Ranking variants of a minibinder against a Streptomyces STAS domain-containing protein

The target is a STAS domain-containing protein from Streptomyces: MSDLRLSSSPPQEAGLEVAVAPGPRSGTVQVVVSGEIDLDNAVFLRRVLLTALVSHRGTLLVDLDRVAFCDCAGLNTLLAARCAALRAGRGLRITAAGRRVERLLDLTGTRSLFM

The starting minibinder is: STLRFRAVRGPGGIVEEADISAEQLKDIVRIFREEGARNKSKEELRKVYLFIRAGLPDASPEQRAALDEPARIVAAIPN

Predicted complex (target, then binder):
Amino acid sequence: MSDLRLSSSPPQEAGLEVAVAPGPRSGTVQVVVSGEIDLDNAVFLRRVLLTALVSHRGTLLVDLDRVAFCDCAGLNTLLAARCAALRAGRGLRITAAGRRVERLLDLTGTRSLFM
Amino acid sequence: STLRFRAVRGPGGIVEEADISAEQLKDIVRIFREEGARNKSKEELRKVYLFIRAGLPDASPEQRAALDEPARIVAAIPN
């Protein structure tokens, strides 16, 4: 259902793109994720989030508004990245999420962990 | 500056790419040096180094030079 938002036919192959930049406030890192998160690319996403922790300073602000699909592998990746951030004395927050991600967070009871 | 990463499906499976300029690599090296001093996990820093290197298969001379110091830092961290 993630592809239903486009008026034109979306690409059949859904990829994952991640942009990492200094955040809007001092002490934050903006991480914008687009596409679909599933078992095939969850390890890649984990490596990108770890790279963000090493390449920038501050709490990760993860924007998932453009993520059309996310399953439990994706959620586990976000939880693992949050744990790594906390061990480094930082944090990970989800600043925006589309309907699929919000529903997953609600159904799993994990939403408050990312606030 | 913005680091960009992509994982897309190709004919032979998932293709992973990173779009990182030589200038961005210099910033990463500086932070890598600082985090290496604090972070005692050699394995995590090695994984990040290898991930970045894999994303730059046709690295320019400037990018290659910028990657030499992270490689040395990782090699120097005690187990």

Nothing here is measured; every structure and outcome is a computed prediction.

Is it true that the binder mutation P70W would impair recognition of the target? No, predicted recognition improves greatly. P70, in the binder's third helix, has no consistent contact with the target, whereas W70 rests against V54 on a target helix. Covering that nonpolar side chain with a large ring probably helps, although other contacts change too: binder E35 meets target R57, binder I31 leaves target S55 and H56, and binder E16 loses its salt bridge to target R47. This variant becomes the baseline.

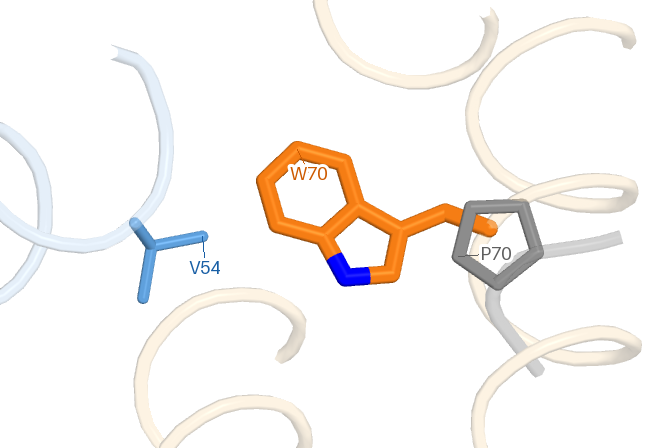
P70W beside target V54, with the old side chain in gray, the new one in orange and target residues in blue. Throughout, dashed lines are the polar contacts of just the one model drawn; the discussion ignores those that don't recur across predictions.

Does the E44Y variant retain less affinity than the baseline? Yes, it is predicted to retain far less. E44, in the binder's second helix, forms a salt bridge with target R87. With tyrosine the binder shifts, Y44 only grazes target F69 and D71, and the binder loses T2's contact with target A21 and R6's salt bridge to target E17. The bulky ring may fit poorly in the original arrangement.

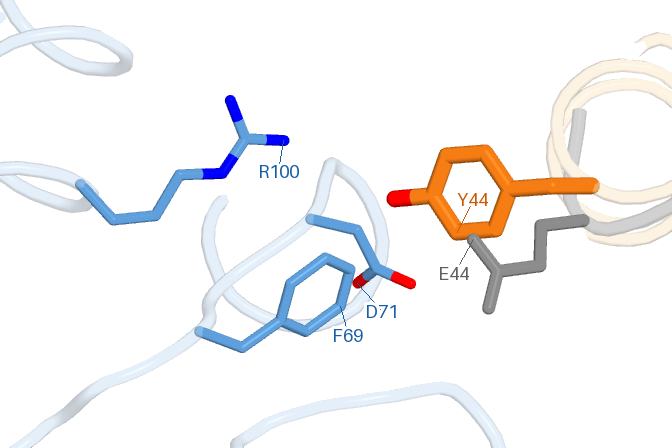
E44Y with target F69, D71 and R100, the old binder overlaid on the new pose.

Would R4L be a step backward for this binder? Yes, modelled binding worsens sharply. R4, in the binder's first strand, only brushes target V18 and A19, yet with leucine the binder cannot be placed reliably on the target. Such light contacts do not explain so large a loss, and R4 stays.

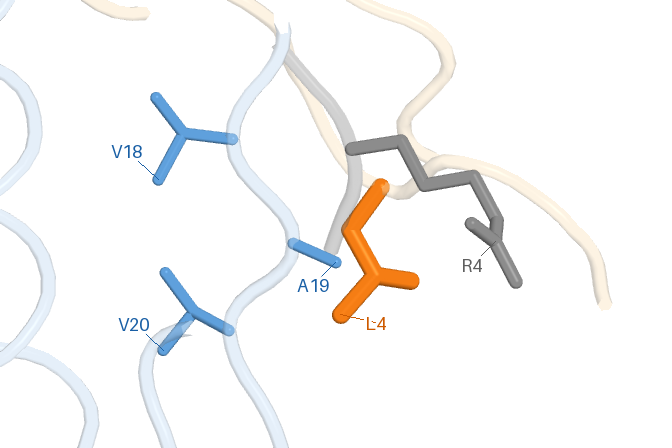
R4L overlaid on the baseline pose, near target V18, A19 and V20.

Does the R6K variant gain or lose affinity for the target? Neither; computed affinity is about unchanged. R6, in the binder's first strand, lies against target E17 and forms a salt bridge with it. Lysine keeps the contact without the bridge, suggesting that another long, flexible, positive side chain is enough. The baseline keeps R6.

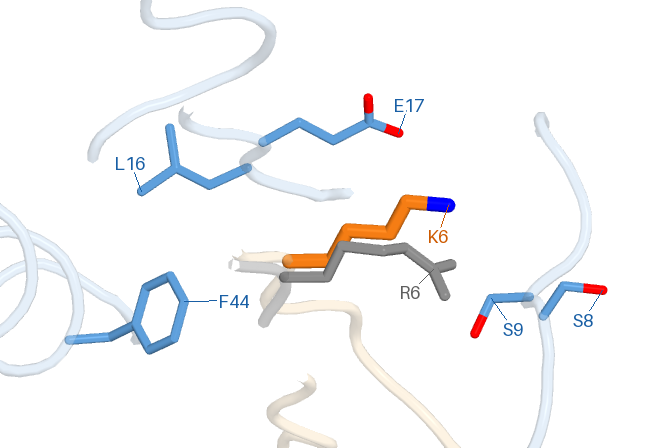
R6K among target S8, S9, L16, E17 and F44.

E44R would impair recognition of the target: true or false? False; predicted recognition holds steady. The salt bridge to target R87 gives way to two positive charges close together, and binder R6 loses its bridge to target E17. Since even a charge reversal is tolerated, the pairing with target R87 seems to contribute little. The mutation is not carried forward.

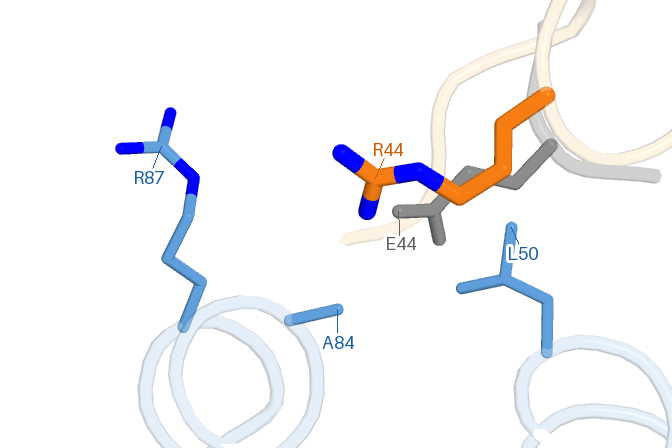
E44R with target L50, A84 and R87.

Is the R9W variant left with less affinity than the baseline? Yes, much less is expected. In the baseline, R9 of the binder's first strand makes only glancing contact with A14 in a target loop, and the tryptophan variant finds no dependable position on the target. A rigid aromatic may suit this spot less than a flexible, charged chain, but the contacts leave the cause open.

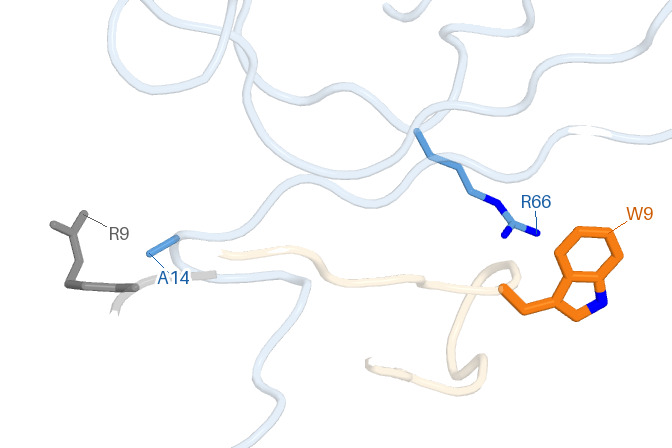
R9W superimposed on the baseline pose, with target A14 and R66.

Would E44Q set this binder back? No, the prediction is more like standing still. Glutamine has nearly the shape of glutamate without the charge, and it trades the salt bridge to target R87 for contact with target L50. Binder position 44 appears to accept flexible polar side chains whatever their charge. The baseline still carries E44.

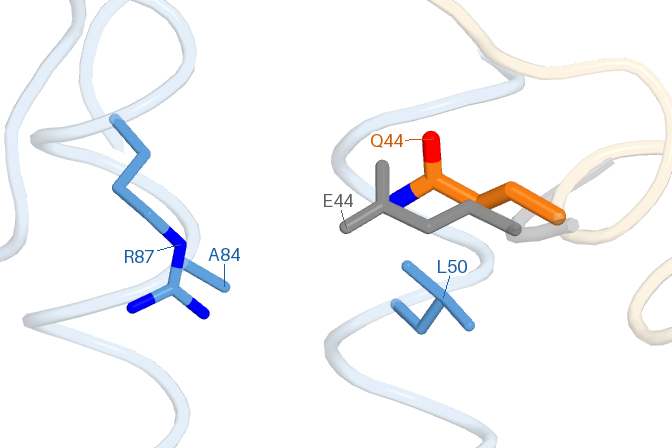
E44Q next to target L50, A84 and R87.

Is affinity gained or lost with F51Y? It is lost, by a wide predicted margin. F51, in the binder's second helix, nestles against target F44, R47 and V48. Tyrosine touches the same residues, while elsewhere binder R6 loses its salt bridge to target E17. The contacts alone do not account for the drop, but the added hydroxyl may be costly to bury in a largely nonpolar patch.

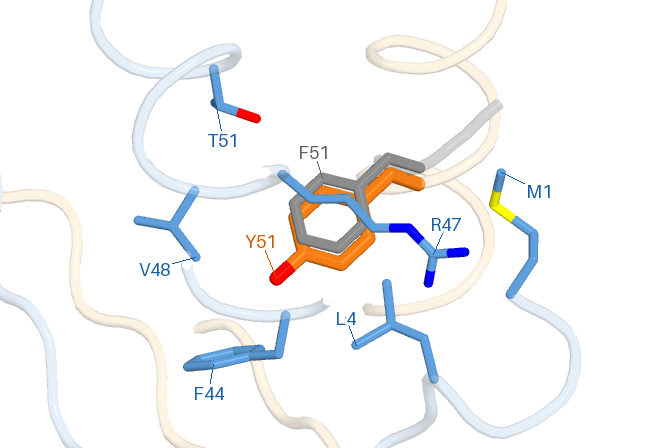
F51Y amid target residues including F44, R47, V48 and T51.

Is it fair to say that E35H would impair recognition? No, computed recognition stays about level. E35, in the binder's first helix, both leans on target R57 and pairs with its charge. Histidine preserves only the leaning contact, so this salt bridge looks dispensable. The baseline is unchanged.

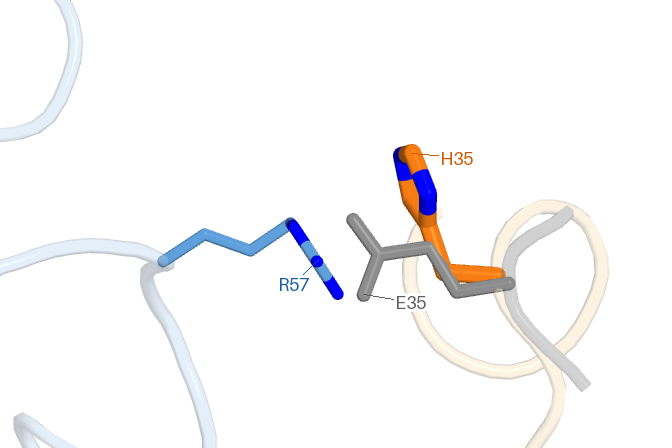
E35H beside target R57.

Does the V48F variant hold less affinity than the baseline? Yes, far less in the prediction. Binder V48, in the second helix, fits against L50 and T51 on the target helix. Phenylalanine gives up both and reaches target V54 instead. The likely reading is that the ring is too big for the space between the helices, however well its nonpolar character suits them.

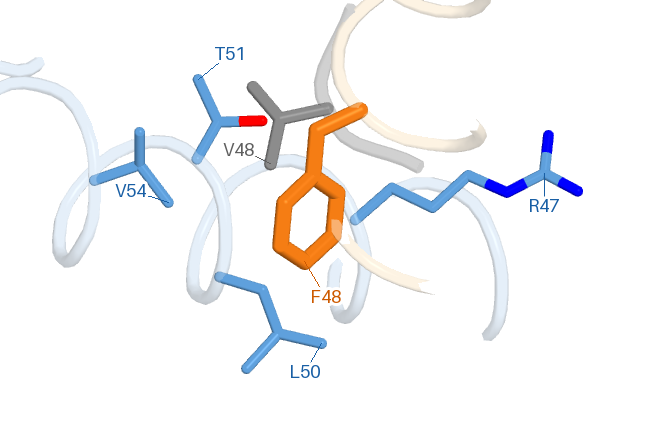
Binder mutation V48F with target R47, L50, T51 and V54.

Would F51K be a backward step? Yes, predicted binding is much weaker. Lysine keeps the contact with target R47 but loses those the ring makes with target F44 and V48. Giving up nonpolar packing while bringing a positive charge toward an arginine is probably a double cost, and a new contact between binder N39 and target A88 does not make up for it.

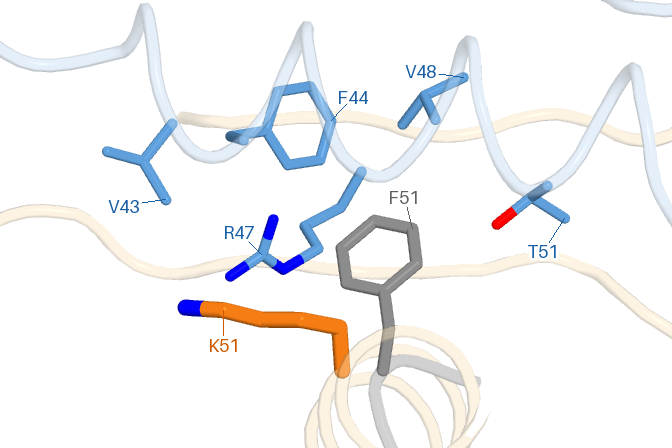
F51K with target V43, F44, R47, V48 and T51.

Does the V48Q variant gain affinity or lose it? It loses a great deal of modelled affinity. Glutamine still touches target L50, and it replaces valine's packing against target T51 with hydrogen bonds to that residue, including its backbone. A polar group must shed water to enter an interface, and these bonds may not repay that cost or the loss of valine's compact fit.

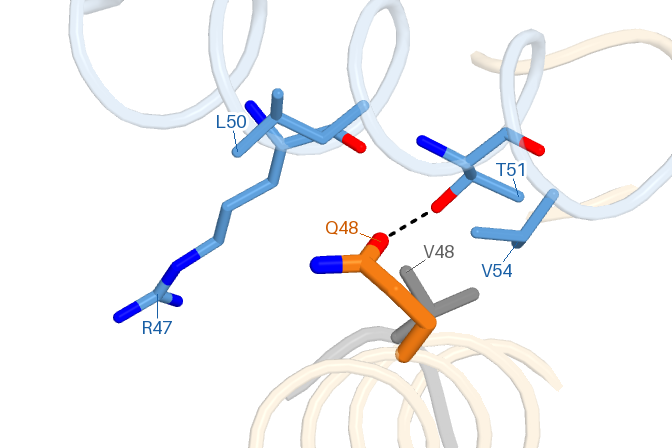
Binder mutation V48Q facing target R47, L50, T51 and V54.

F51A would impair recognition of the target: is that so? It is; predicted recognition is plainly impaired, though less than with tyrosine or lysine. Alanine is too short to keep the contacts with target F44, R47 and V48. Elsewhere, binder R9 engages target D38 and D40, and binder E16 regains its salt bridge to target R47, but these apparently cannot replace the ring. F51 stays.

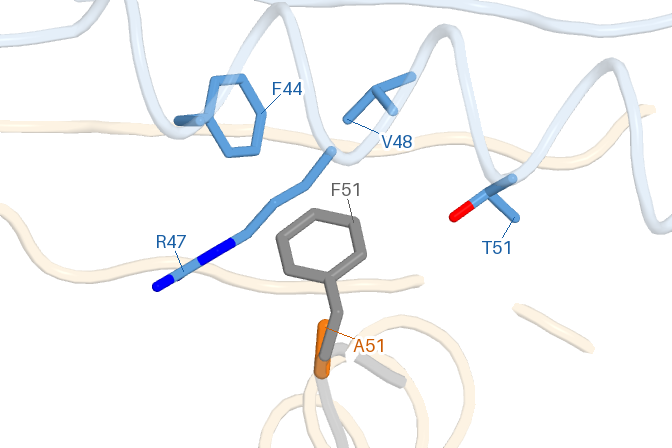
F51A opposite target F44, R47, V48 and T51.

Does the K47E variant retain less affinity than the baseline? No, it is predicted to hold more. K47, in the binder's second helix, has no lasting partner on the target, while glutamate forms salt bridges with target R46 and R47. Facing these neighboring arginines with a negative charge in place of a positive one plausibly explains the gain. K47E joins P70W in the baseline.

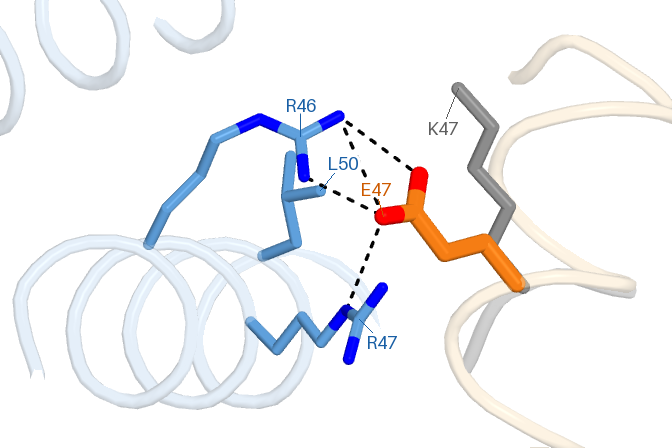
K47E with target R46, R47 and L50.

Would L3R move this binder backward? Yes, computed binding falls steeply. L3, in the binder's first strand, makes a backbone hydrogen bond with target V20 and lays its side chain against target H56. With arginine, no convincing bound arrangement emerges. Either residue could supply the backbone bond, so the nonpolar side chain probably helps to seat the strand.

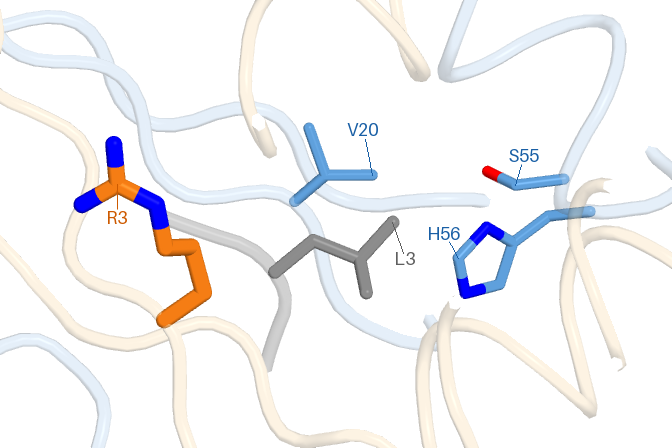
L3R laid over the baseline pose, with target V20, S55 and H56.

Does affinity rise or fall with R6W? It is expected to fall a long way. Binder R6 lies along target E17, and with tryptophan the binder's placement becomes uncertain. Since lysine is tolerated here, the trouble may be the broad, rigid ring, the missing positive charge, or both.

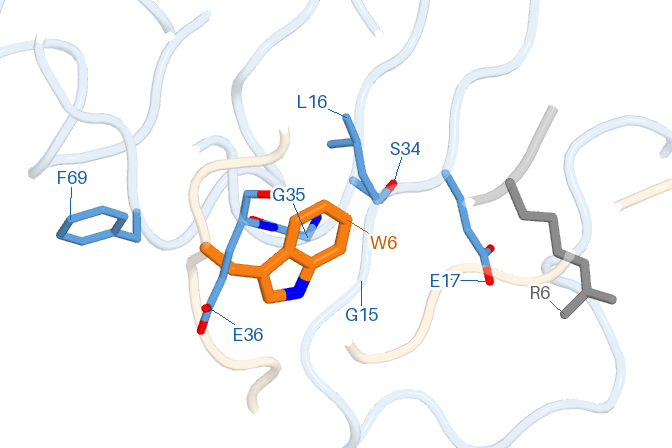
R6W overlaid on the baseline pose, with target residues including G15, L16, E17 and E36.

Is it true that E35Y would impair recognition? No, modelled recognition stays much the same. Like histidine, tyrosine remains against target R57 without the salt bridge, again implying that the charge is optional. Other contacts are traded, with binder I31 moving from target R57 to S55 and binder L45 leaving target V54. The baseline keeps E35.

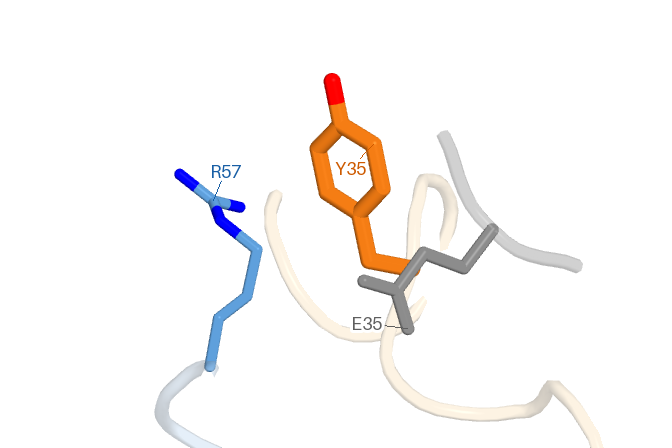
E35Y alongside target R57.

Does the K40F variant keep less affinity than the baseline? No, its predicted affinity is higher. K40, in the loop between the binder's first and second helices, touches only target V54. Phenylalanine spreads across target L50, L53, V54 and A88, a nonpolar patch that should suit a ring better than a charged chain. Among other changes, binder F5 moves from target T51 to V20, and binder W70 no longer meets target V54. K40F is added to the baseline.

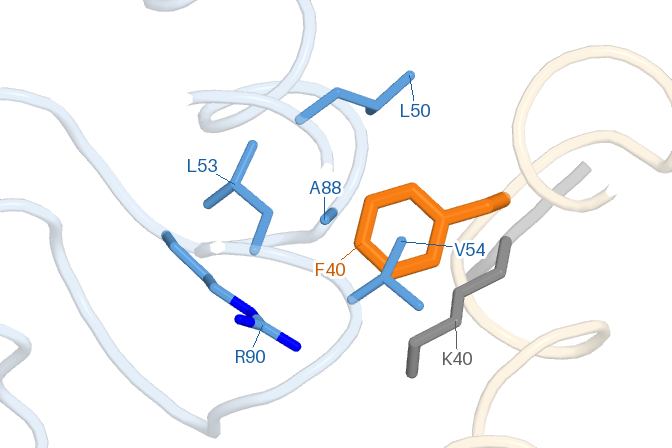
K40F with target L50, L53, V54, A88 and R90.

Would T2V be a step backward? No, predicted binding more or less stands still. T2, just ahead of the binder's first strand, touches target A19 and A21, while the similarly shaped valine keeps only A19. Contacts elsewhere come and go, and the threonine hydroxyl seems to matter little. The mutation is not kept.

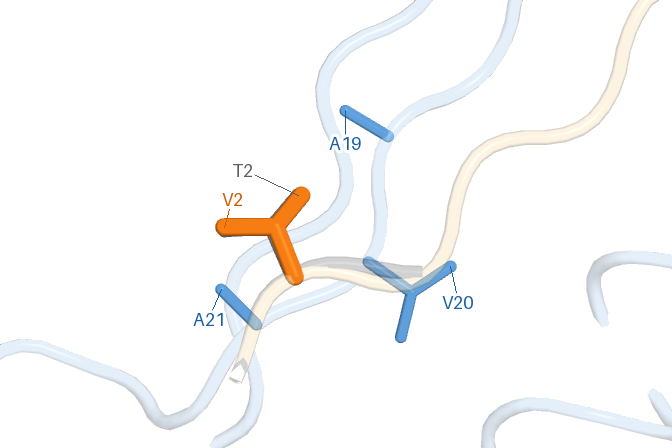
T2V near target A19, V20 and A21.

The best design overall carries P70W, K47E and K40F, and is predicted to bind far better than the start: STLRFRAVRGPGGIVEEADISAEQLKDIVRIFREEGARNFSKEELREVYLFIRAGLPDASPEQRAALDEWARIVAAIPN

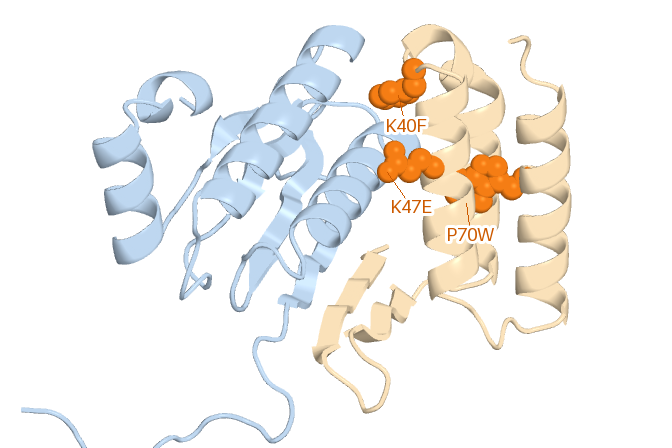
The whole final complex, with the target in pale blue, the binder in pale orange and the side chains from K40F, K47E and P70W as orange spheres.

What, then, does this target want from a binder? The predictions favor a strand that pairs with the target's own, with binder L3, F5 and A7 bonded through the backbone to target V20, V18 and L16. Along that binder strand they favor leucine at 3, arginine at 4 and 9, and arginine or lysine at 6. They also favor closely fitted nonpolar side chains over the target helix: phenylalanine at binder position 51 against target F44, R47 and V48, a compact valine at binder 48 against target L50, T51 and V54, and phenylalanine at binder 40 over target L50, L53, V54 and A88. Tryptophan is strongly preferred to proline at binder 70, although its direct contact does not persist in the final complex.

Charge appears to pay at binder 47, where glutamate faces target R46 and R47, whereas the salt bridges from binder 35 and 44 can go at little predicted cost. The predictions argue against tryptophan at binder 6 or 9, arginine at 3, leucine at 4, tyrosine at 44, a bulky or polar side chain at 48, and adding a hydroxyl, introducing a positive charge or removing the ring at 51.